An isoleucine near the C terminus of the target, an acylphosphatase from the Bacteroidota/Chlorobiota group, stood out at the site approached by an 83-residue minibinder. It lay in a loop, just after two histidines, a leucine and a phenylalanine.

Target sequence: MSIVNAKIVVSGSVQGVGYRWFADRIARKHELYGFVENRPDGTVFLEVEGERKAVEECVKDLKTGPRSASVTNVAVEWGPPHHLFIAFKIKA

Starting binder sequence: MNKHLKKAVKIMKKNGLSVELDKDGNPERLLVPKEAKGISKADLEEIVKILRKLVKKKDKKAMKEFVKLLKKNGIKVKEDDEQ

Predicted complex (target, then binder):
Amino acid sequence: MSIVNAKIVVSGSVQGVGYRWFADRIARKHELYGFVENRPDGTVFLEVEGERKAVEECVKDLKTGPRSASVTNVAVEWGPPHHLFIAFKIKA
Amino acid sequence: MNKHLKKAVKIMKKNGLSVELDKDGNPERLLVPKEAKGISKADLEEIVKILRKLVKKKDKKAMKEFVKLLKKNGIKVKEDDEQ
């Protein structure tokens, strides 16, 4: 019912297609904090904190992705909040 | 304005918290040491709420004032090492 932490791994054709900019918009839309980054294995990783319902909606939006992306899987690891993130950041 | 930031910094100092800044000098997250296990969840949430507001306002003067206040109070600042 309250604030949660989620670590999210997005798989598919998701790098080089504006996915991190898409994720930034989604996070701001849902008032979530954390970061998004490209991983060397071709996935996109997010860690977010916010209201549980907002994170769930964020995950639904991430499964859709931007038009140019092809999302094949979104893995979510839920956890208690650490109350550490002050901003949402696109990492290189 | 300043009283909210001073309150946040006072709690951070009391509990040995530090902050990580991004490449532009804006706070991006709190760093909680192991020895700060006794800090209440409410205090953490309050600090984060205050700092999130500071960042959302995009007020560069207030941000510079915050960083000066951190230094004045001996609060450690970690810069983002990403290249």

Every structure and every verdict on binding here came from computation, not measurement.

At the start, the binder's second strand ran alongside that loop, with its Glu28 and Leu30 making backbone hydrogen bonds to target Ile86 and Leu84, respectively. Its second helix reached target Tyr33, His83, Phe85 and Ile86. Each step changed the best binder so far, called the incumbent. Below, residues belong to the binder unless marked as the target's.

## Step 1: Lys56→Met

Lys56, in the second helix, only grazed target Glu31. After Lys56→Met, the predicted interface was plausibly as stable as before, and the incumbent stayed. Methionine found no lasting partner, which suggests that the lysine's charge had contributed little.

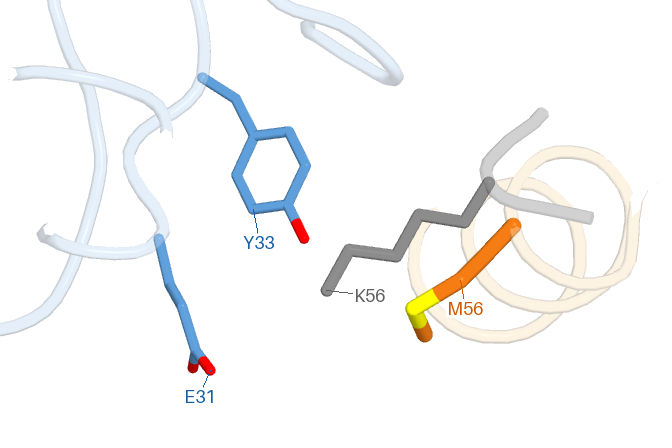
Lys56→Met near target Glu31 and Tyr33, with the old side chain in gray, the new one in orange and target residues in blue. The close-ups each come from a single predicted structure, whose polar contacts are dashed; the discussion ignores those that don't recur across predictions.

## Step 2: Glu82→Leu

Glu82, in the binder's tail, made marginal contact with target Ala92. The bottom line on Glu82→Leu was improved predicted binding, and the change was carried forward. The leucine had no stable contact with the target, so the contacts did not explain the gain.

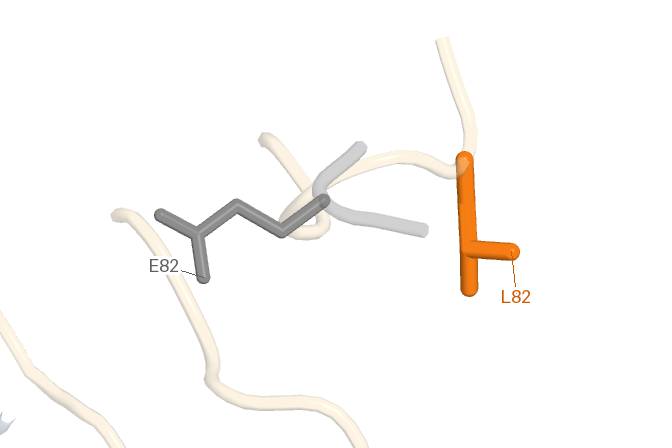
Glu82→Leu, with the old binder laid onto the new pose and no target residue close enough to draw.

## Step 3: Leu30→Trp

Besides its backbone hydrogen bond, Leu30 in the second strand rested against target Leu84 and Ile86. Once Leu30→Trp was made, modelled recognition of the target deteriorated sharply, and leucine stayed. The variant could not be placed reliably. The large indole ring probably did not fit the space the leucine had filled.

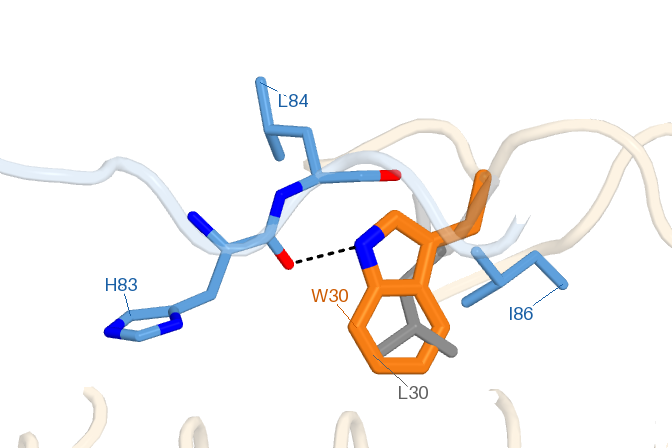
Leu30→Trp with target His83, Leu84 and Ile86.

## Step 4: Pro27→Leu

Pro27, in the loop leading into the second strand, lay against target Ile86. As for Pro27→Leu, predicted binding suffered, and the change was dropped. Leu27 still touched target Ile86 and Val55 now joined it, but Leu30 lost that contact and Arg29 lost target Leu84. Proline restricts the backbone, so replacing it may have shifted the neighboring strand.

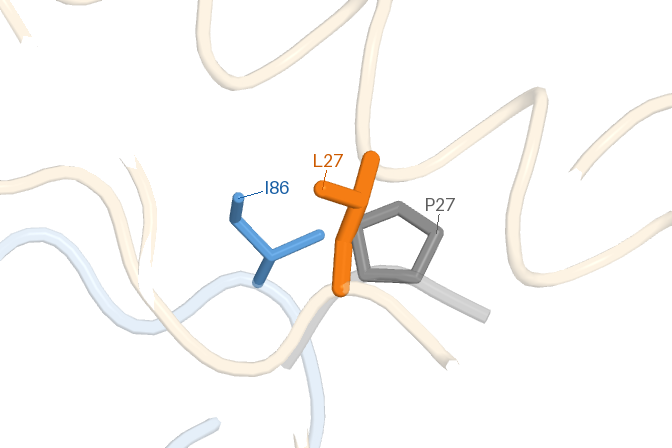
Pro27→Leu beside target Ile86.

## Step 5: Leu30→Asn

This change put a polar amide in place of the leucine that touched target Leu84 and Ile86. The Leu30→Asn variant's predicted affinity decreased greatly, and the incumbent stood. No trustworthy pose emerged. Asparagine is not far from leucine in size, so the likely trouble was burying a polar group against hydrocarbon side chains.

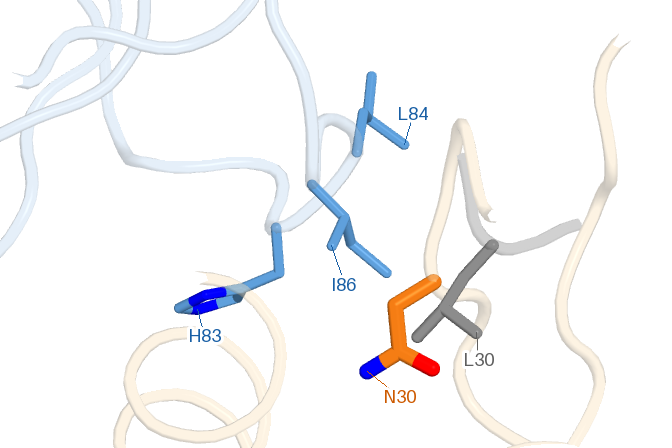
Leu30→Asn with target His83, Leu84 and Ile86.

## Step 6: Pro27→His

Here an imidazole replaced the proline ring next to target Ile86. Introduced into the binder, Pro27→His severely compromised the computed affinity and was discarded. The binder's position became uncertain. Histidine is larger and more polar than proline and lacks its backbone restraint, any of which could have mattered.

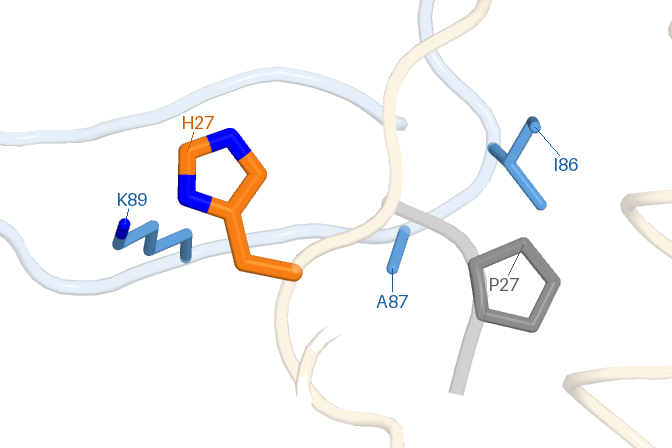
Pro27→His, laid onto the earlier design's pose, with target Ile86, Ala87 and Lys89.

## Step 7: Lys56→Gln

The helical lysine that brushed target Glu31 became a neutral amide. After Lys56→Gln, the modelled interface was plausibly less stable, so lysine remained. Gln56 formed a hydrogen bond to target Tyr33, a reminder that a new bond need not be a net gain. Methionine had removed the same charge without penalty, leaving this loss unexplained.

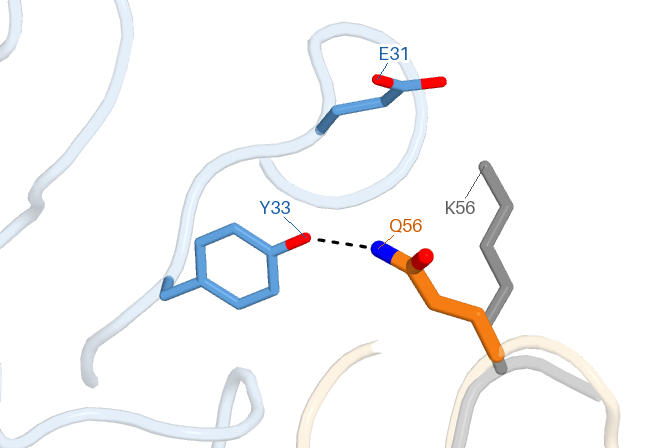
Lys56→Gln near target Glu31 and Tyr33.

## Step 8: Glu28→Tyr and Arg52→Val

In the incumbent, Glu28 paired its backbone with target Ile86 and Ala87 and formed a salt bridge with target Lys89. Arg52, in the second helix, leaned on target Tyr33 and Ile86 and hydrogen-bonded to the backbone of target Phe85. The verdict on Glu28→Tyr with Arg52→Val was much poorer predicted binding, and neither was kept.

No dependable complex was obtained. Valine has neither arginine's reach nor its side-chain hydrogen bond donors, a plausible cause, but the two changes were not tested separately.

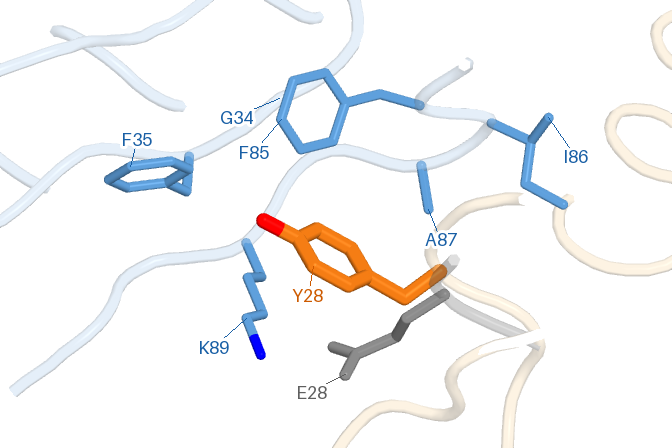
Glu28→Tyr with nearby target residues, including Phe85, Ile86, Ala87 and Lys89.

## Step 9: Pro27→Tyr and Lys41→Leu

Pro27 contacted target Ile86, while Lys41 in the second helix skimmed target Pro81 and His83. When Pro27→Tyr and Lys41→Leu were made, predicted recognition deteriorated badly, and the incumbent held. The model settled on no convincing arrangement. Earlier results cast suspicion on the loss of proline, although Leu41 could have contributed.

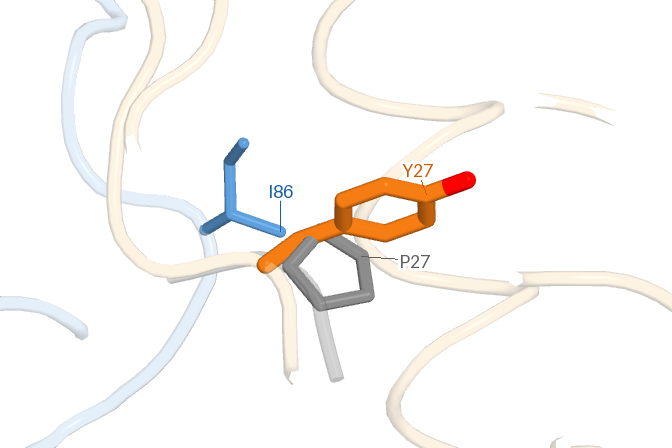
Pro27→Tyr beside target Ile86.

## Step 10: Leu51→Phe

Leu51 met target Ile86 from the second helix. In the case of Leu51→Phe, computed binding was essentially unaffected, and leucine was retained. Phenylalanine kept the same contact, so this position seemed to have room for a larger hydrophobic group without profiting from it.

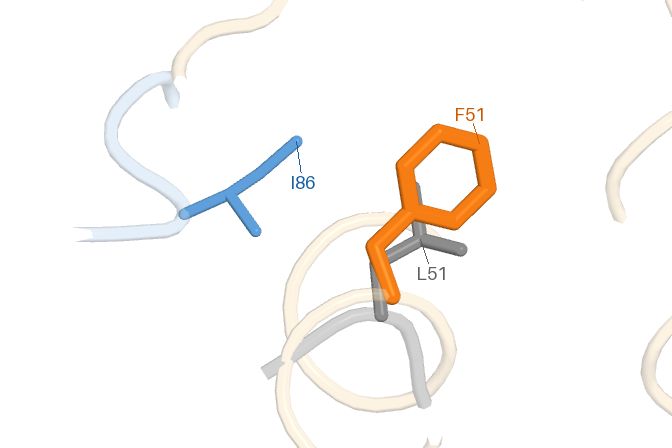
Leu51→Phe beside target Ile86.

## Step 11: Glu45→Ile

Glu45, also in the second helix, sat against target His83. The Glu45→Ile variant's predicted affinity increased, and it became the incumbent. Ile45 kept the histidine contact and Val48 lost it, while Val32 and Leu44 gained contact with target Leu84. A nonpolar side chain may have suited the face of the histidine ring and let the binder settle around the adjacent leucine.

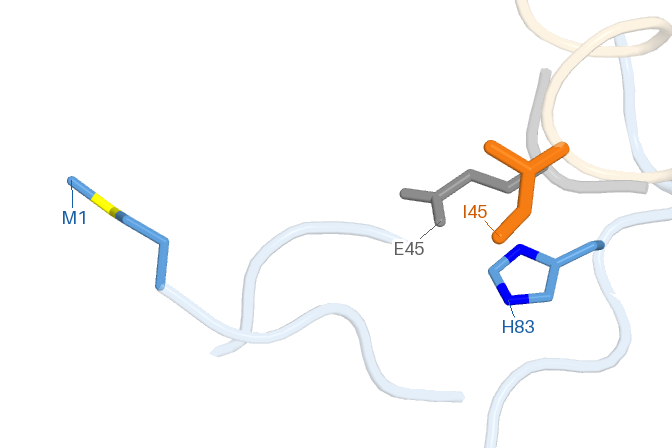
Glu45→Ile with target Met1 and His83.

## Step 12: Leu44→Lys

Leu44, in the second helix, now touched target Leu84. Placed in the binder, Leu44→Lys roughly conserved the expected affinity and was not adopted. Lys44 hydrogen-bonded to the backbone of target His82, while Leu30 lost target Ile86 and Val32 lost target Leu84. The polar bond may have offset the lost packing.

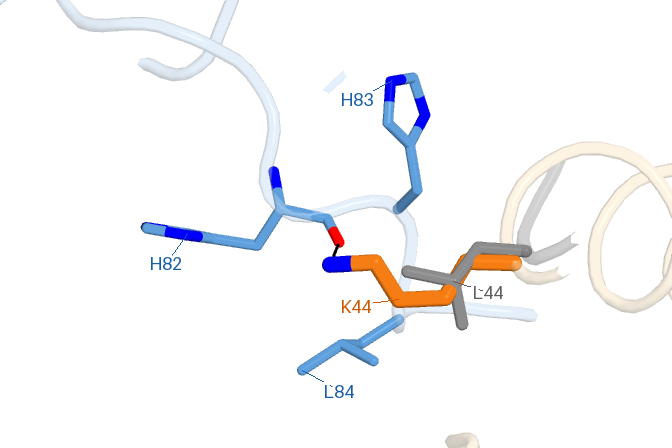
Leu44→Lys with target His82, His83 and Leu84.

## Step 13: Leu44→Val

The same leucine, against target Leu84, was shortened to valine. After Leu44→Val, the predicted interface was plausibly less stable, and leucine stayed. Valine scarcely reached target His83 and Leu84, and Leu30 and Val32 lost the same contacts as with lysine. The likely difference was that valine offered no hydrogen bond in return.

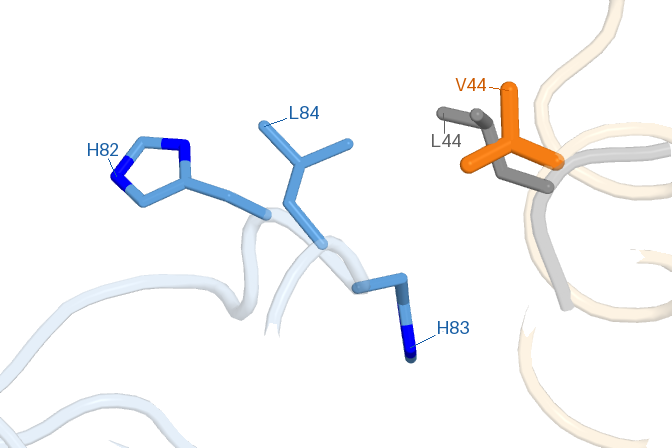
Leu44→Val with target His82, His83 and Leu84.

## Step 14: Glu28→Leu and Arg29→Glu

In the second strand, Glu28 held its backbone bonds to target Ile86 and Ala87 and its salt bridge to target Lys89, while Arg29 lay across target Leu84 and Phe85. The upshot of Glu28→Leu with Arg29→Glu was improved predicted binding, and both entered the incumbent.

Leu28 preserved the backbone bonds but gave up target Lys89, and Glu29 kept the arginine's contacts. That salt bridge thus appeared dispensable here. The contacts did not account for the gain, and neither change could be credited alone.

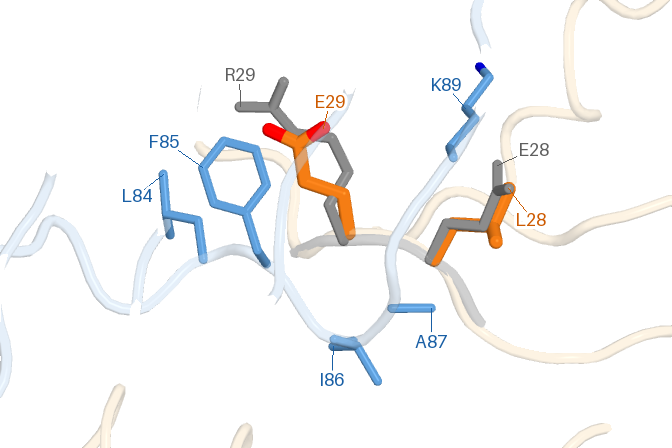
Glu28→Leu and Arg29→Glu with target Leu84, Phe85, Ile86, Ala87 and Lys89.

## Step 15: Leu44→Lys

Leu44 still rested on target Leu84 in the new incumbent. With Leu44→Lys made in this background, modelled recognition continued about as before, and the change was left out. Lysine again bonded to the backbone of target His82, supporting the idea of an even trade between packing and hydrogen bonding.

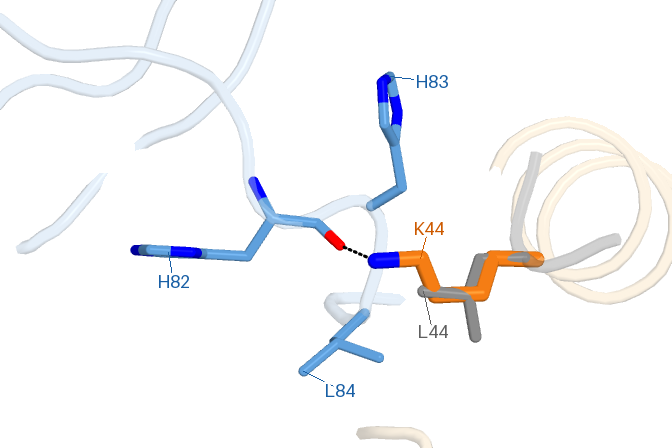
Leu44→Lys near target His82, His83 and Leu84.

## Step 16: Lys41→Glu

By now Lys41 lay against target His83. On the matter of Lys41→Glu, predicted binding was little affected, and lysine remained. Glutamate kept the contact and added a hydrogen bond to that histidine. The sign of the charge here apparently mattered little.

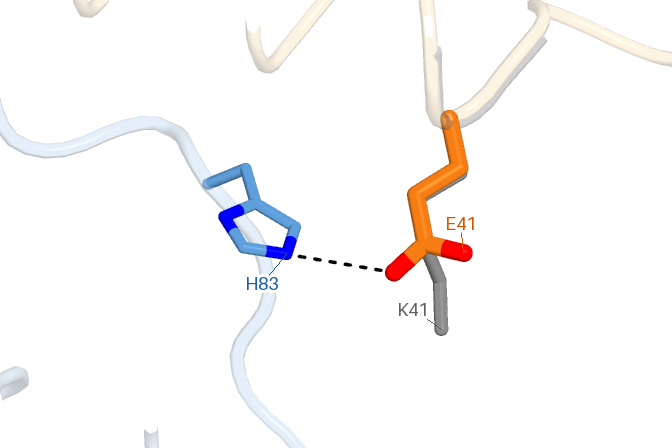
Lys41→Glu beside target His83.

## Step 17: Leu30→Val

Leu30, backbone-bonded to target Leu84 and touching both it and target Ile86, was exchanged for a smaller hydrophobic residue. The Leu30→Val variant's computed affinity decreased, and it was set aside. Valine retained all these contacts, so they alone gave no explanation. The shorter side chain may have filled the space less snugly.

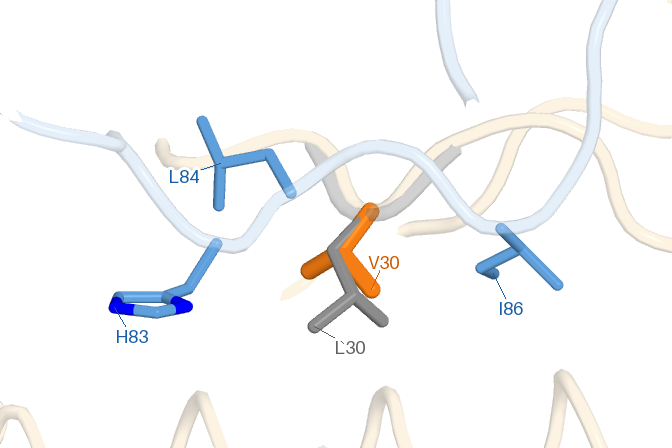
Leu30→Val with target His83, Leu84 and Ile86.

## Step 18: Val32→Pro

Val32, in the loop after the second strand, touched target Leu84. Introduced into the binder, Val32→Pro heavily compromised the predicted affinity and was rejected. Proline kept the local contact, but Leu30 lost target Ile86 and Asp80 lost its salt bridge to target Lys89. A rigid residue directly before Pro33 may have distorted the loop, with effects farther away.

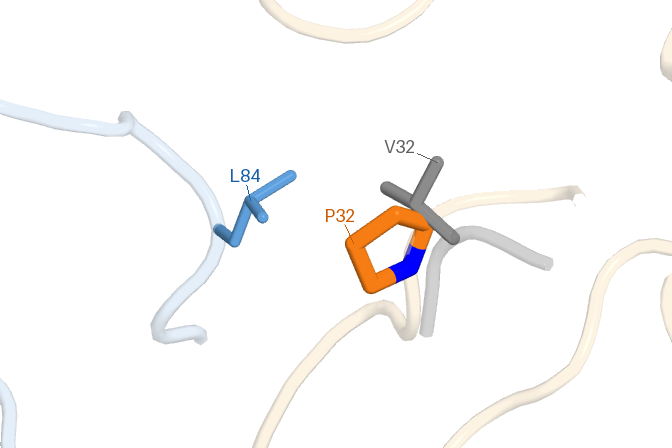
Val32→Pro beside target Leu84.

## Step 19: Pro27→Ile

Pro27, still against target Ile86, gave way to a branched hydrophobic residue. After Pro27→Ile, the modelled interface was plausibly far less stable, and proline stayed. Ile27 touched target Ile86, as Val48 now did, but Glu29 lost target Leu84. As with leucine, hydrophobic contact was not enough, which pointed to proline's shape or backbone restraint.

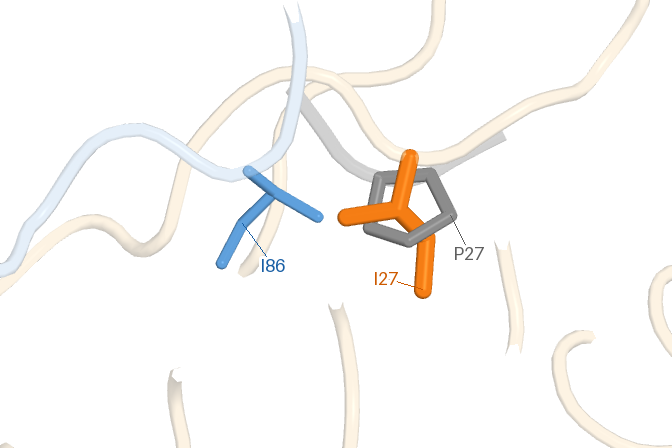
Pro27→Ile beside target Ile86.

## The resulting design

The best design was the incumbent from step 14, carrying Glu28→Leu, Arg29→Glu, Glu45→Ile and Glu82→Leu. Its predicted binding was far better than that of the starting design, and its interface was modelled with confidence.

Final binder sequence: MNKHLKKAVKIMKKNGLSVELDKDGNPLELLVPKEAKGISKADLIEIVKILRKLVKKKDKKAMKEFVKLLKKNGIKVKEDDLQ

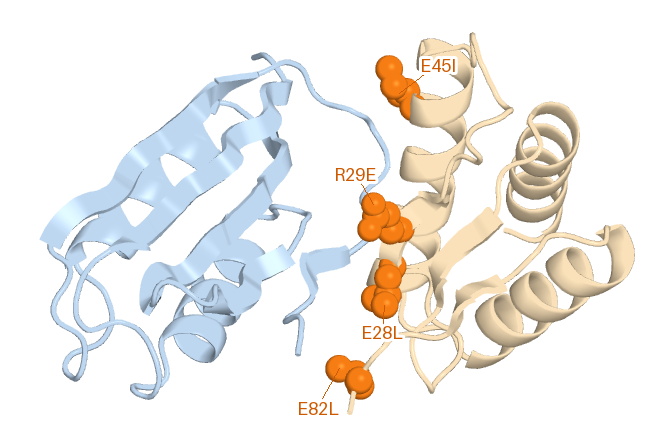
The whole final complex, with the target in pale blue, the binder in pale orange and side chains that differ from the start as orange spheres.

## What this target wants from a binder

The predictions favored a strand that paired its backbone with target Leu84, Ile86 and Ala87, surrounded by well-fitted hydrophobic side chains. Leucine suited position 30, where a smaller residue cost predicted affinity and a bulky or polar one cost much more. On either side of the strand, they favored keeping proline at 27 and avoiding it at 32. Leucine at 28 and glutamate at 29 were favored as a pair.

Along the helix, the predictions preferred isoleucine to glutamate at 45, against target His83. Position 44 called for reach, accepting leucine or lysine but faring worse with valine. Position 51 took leucine or phenylalanine, and 41 took either charge. Arg52, which spanned target Tyr33, Phe85 and Ile86, looked worth keeping, though it was never changed alone.

Salt bridges completed the final interface, from Glu20 and Asp80 to target Lys89 and from Lys56 to target Glu31, although position 56 tolerated methionine while faring worse with glutamine. Above all, the predictions favored leaving the close fit around target Leu84 and Ile86 undisturbed.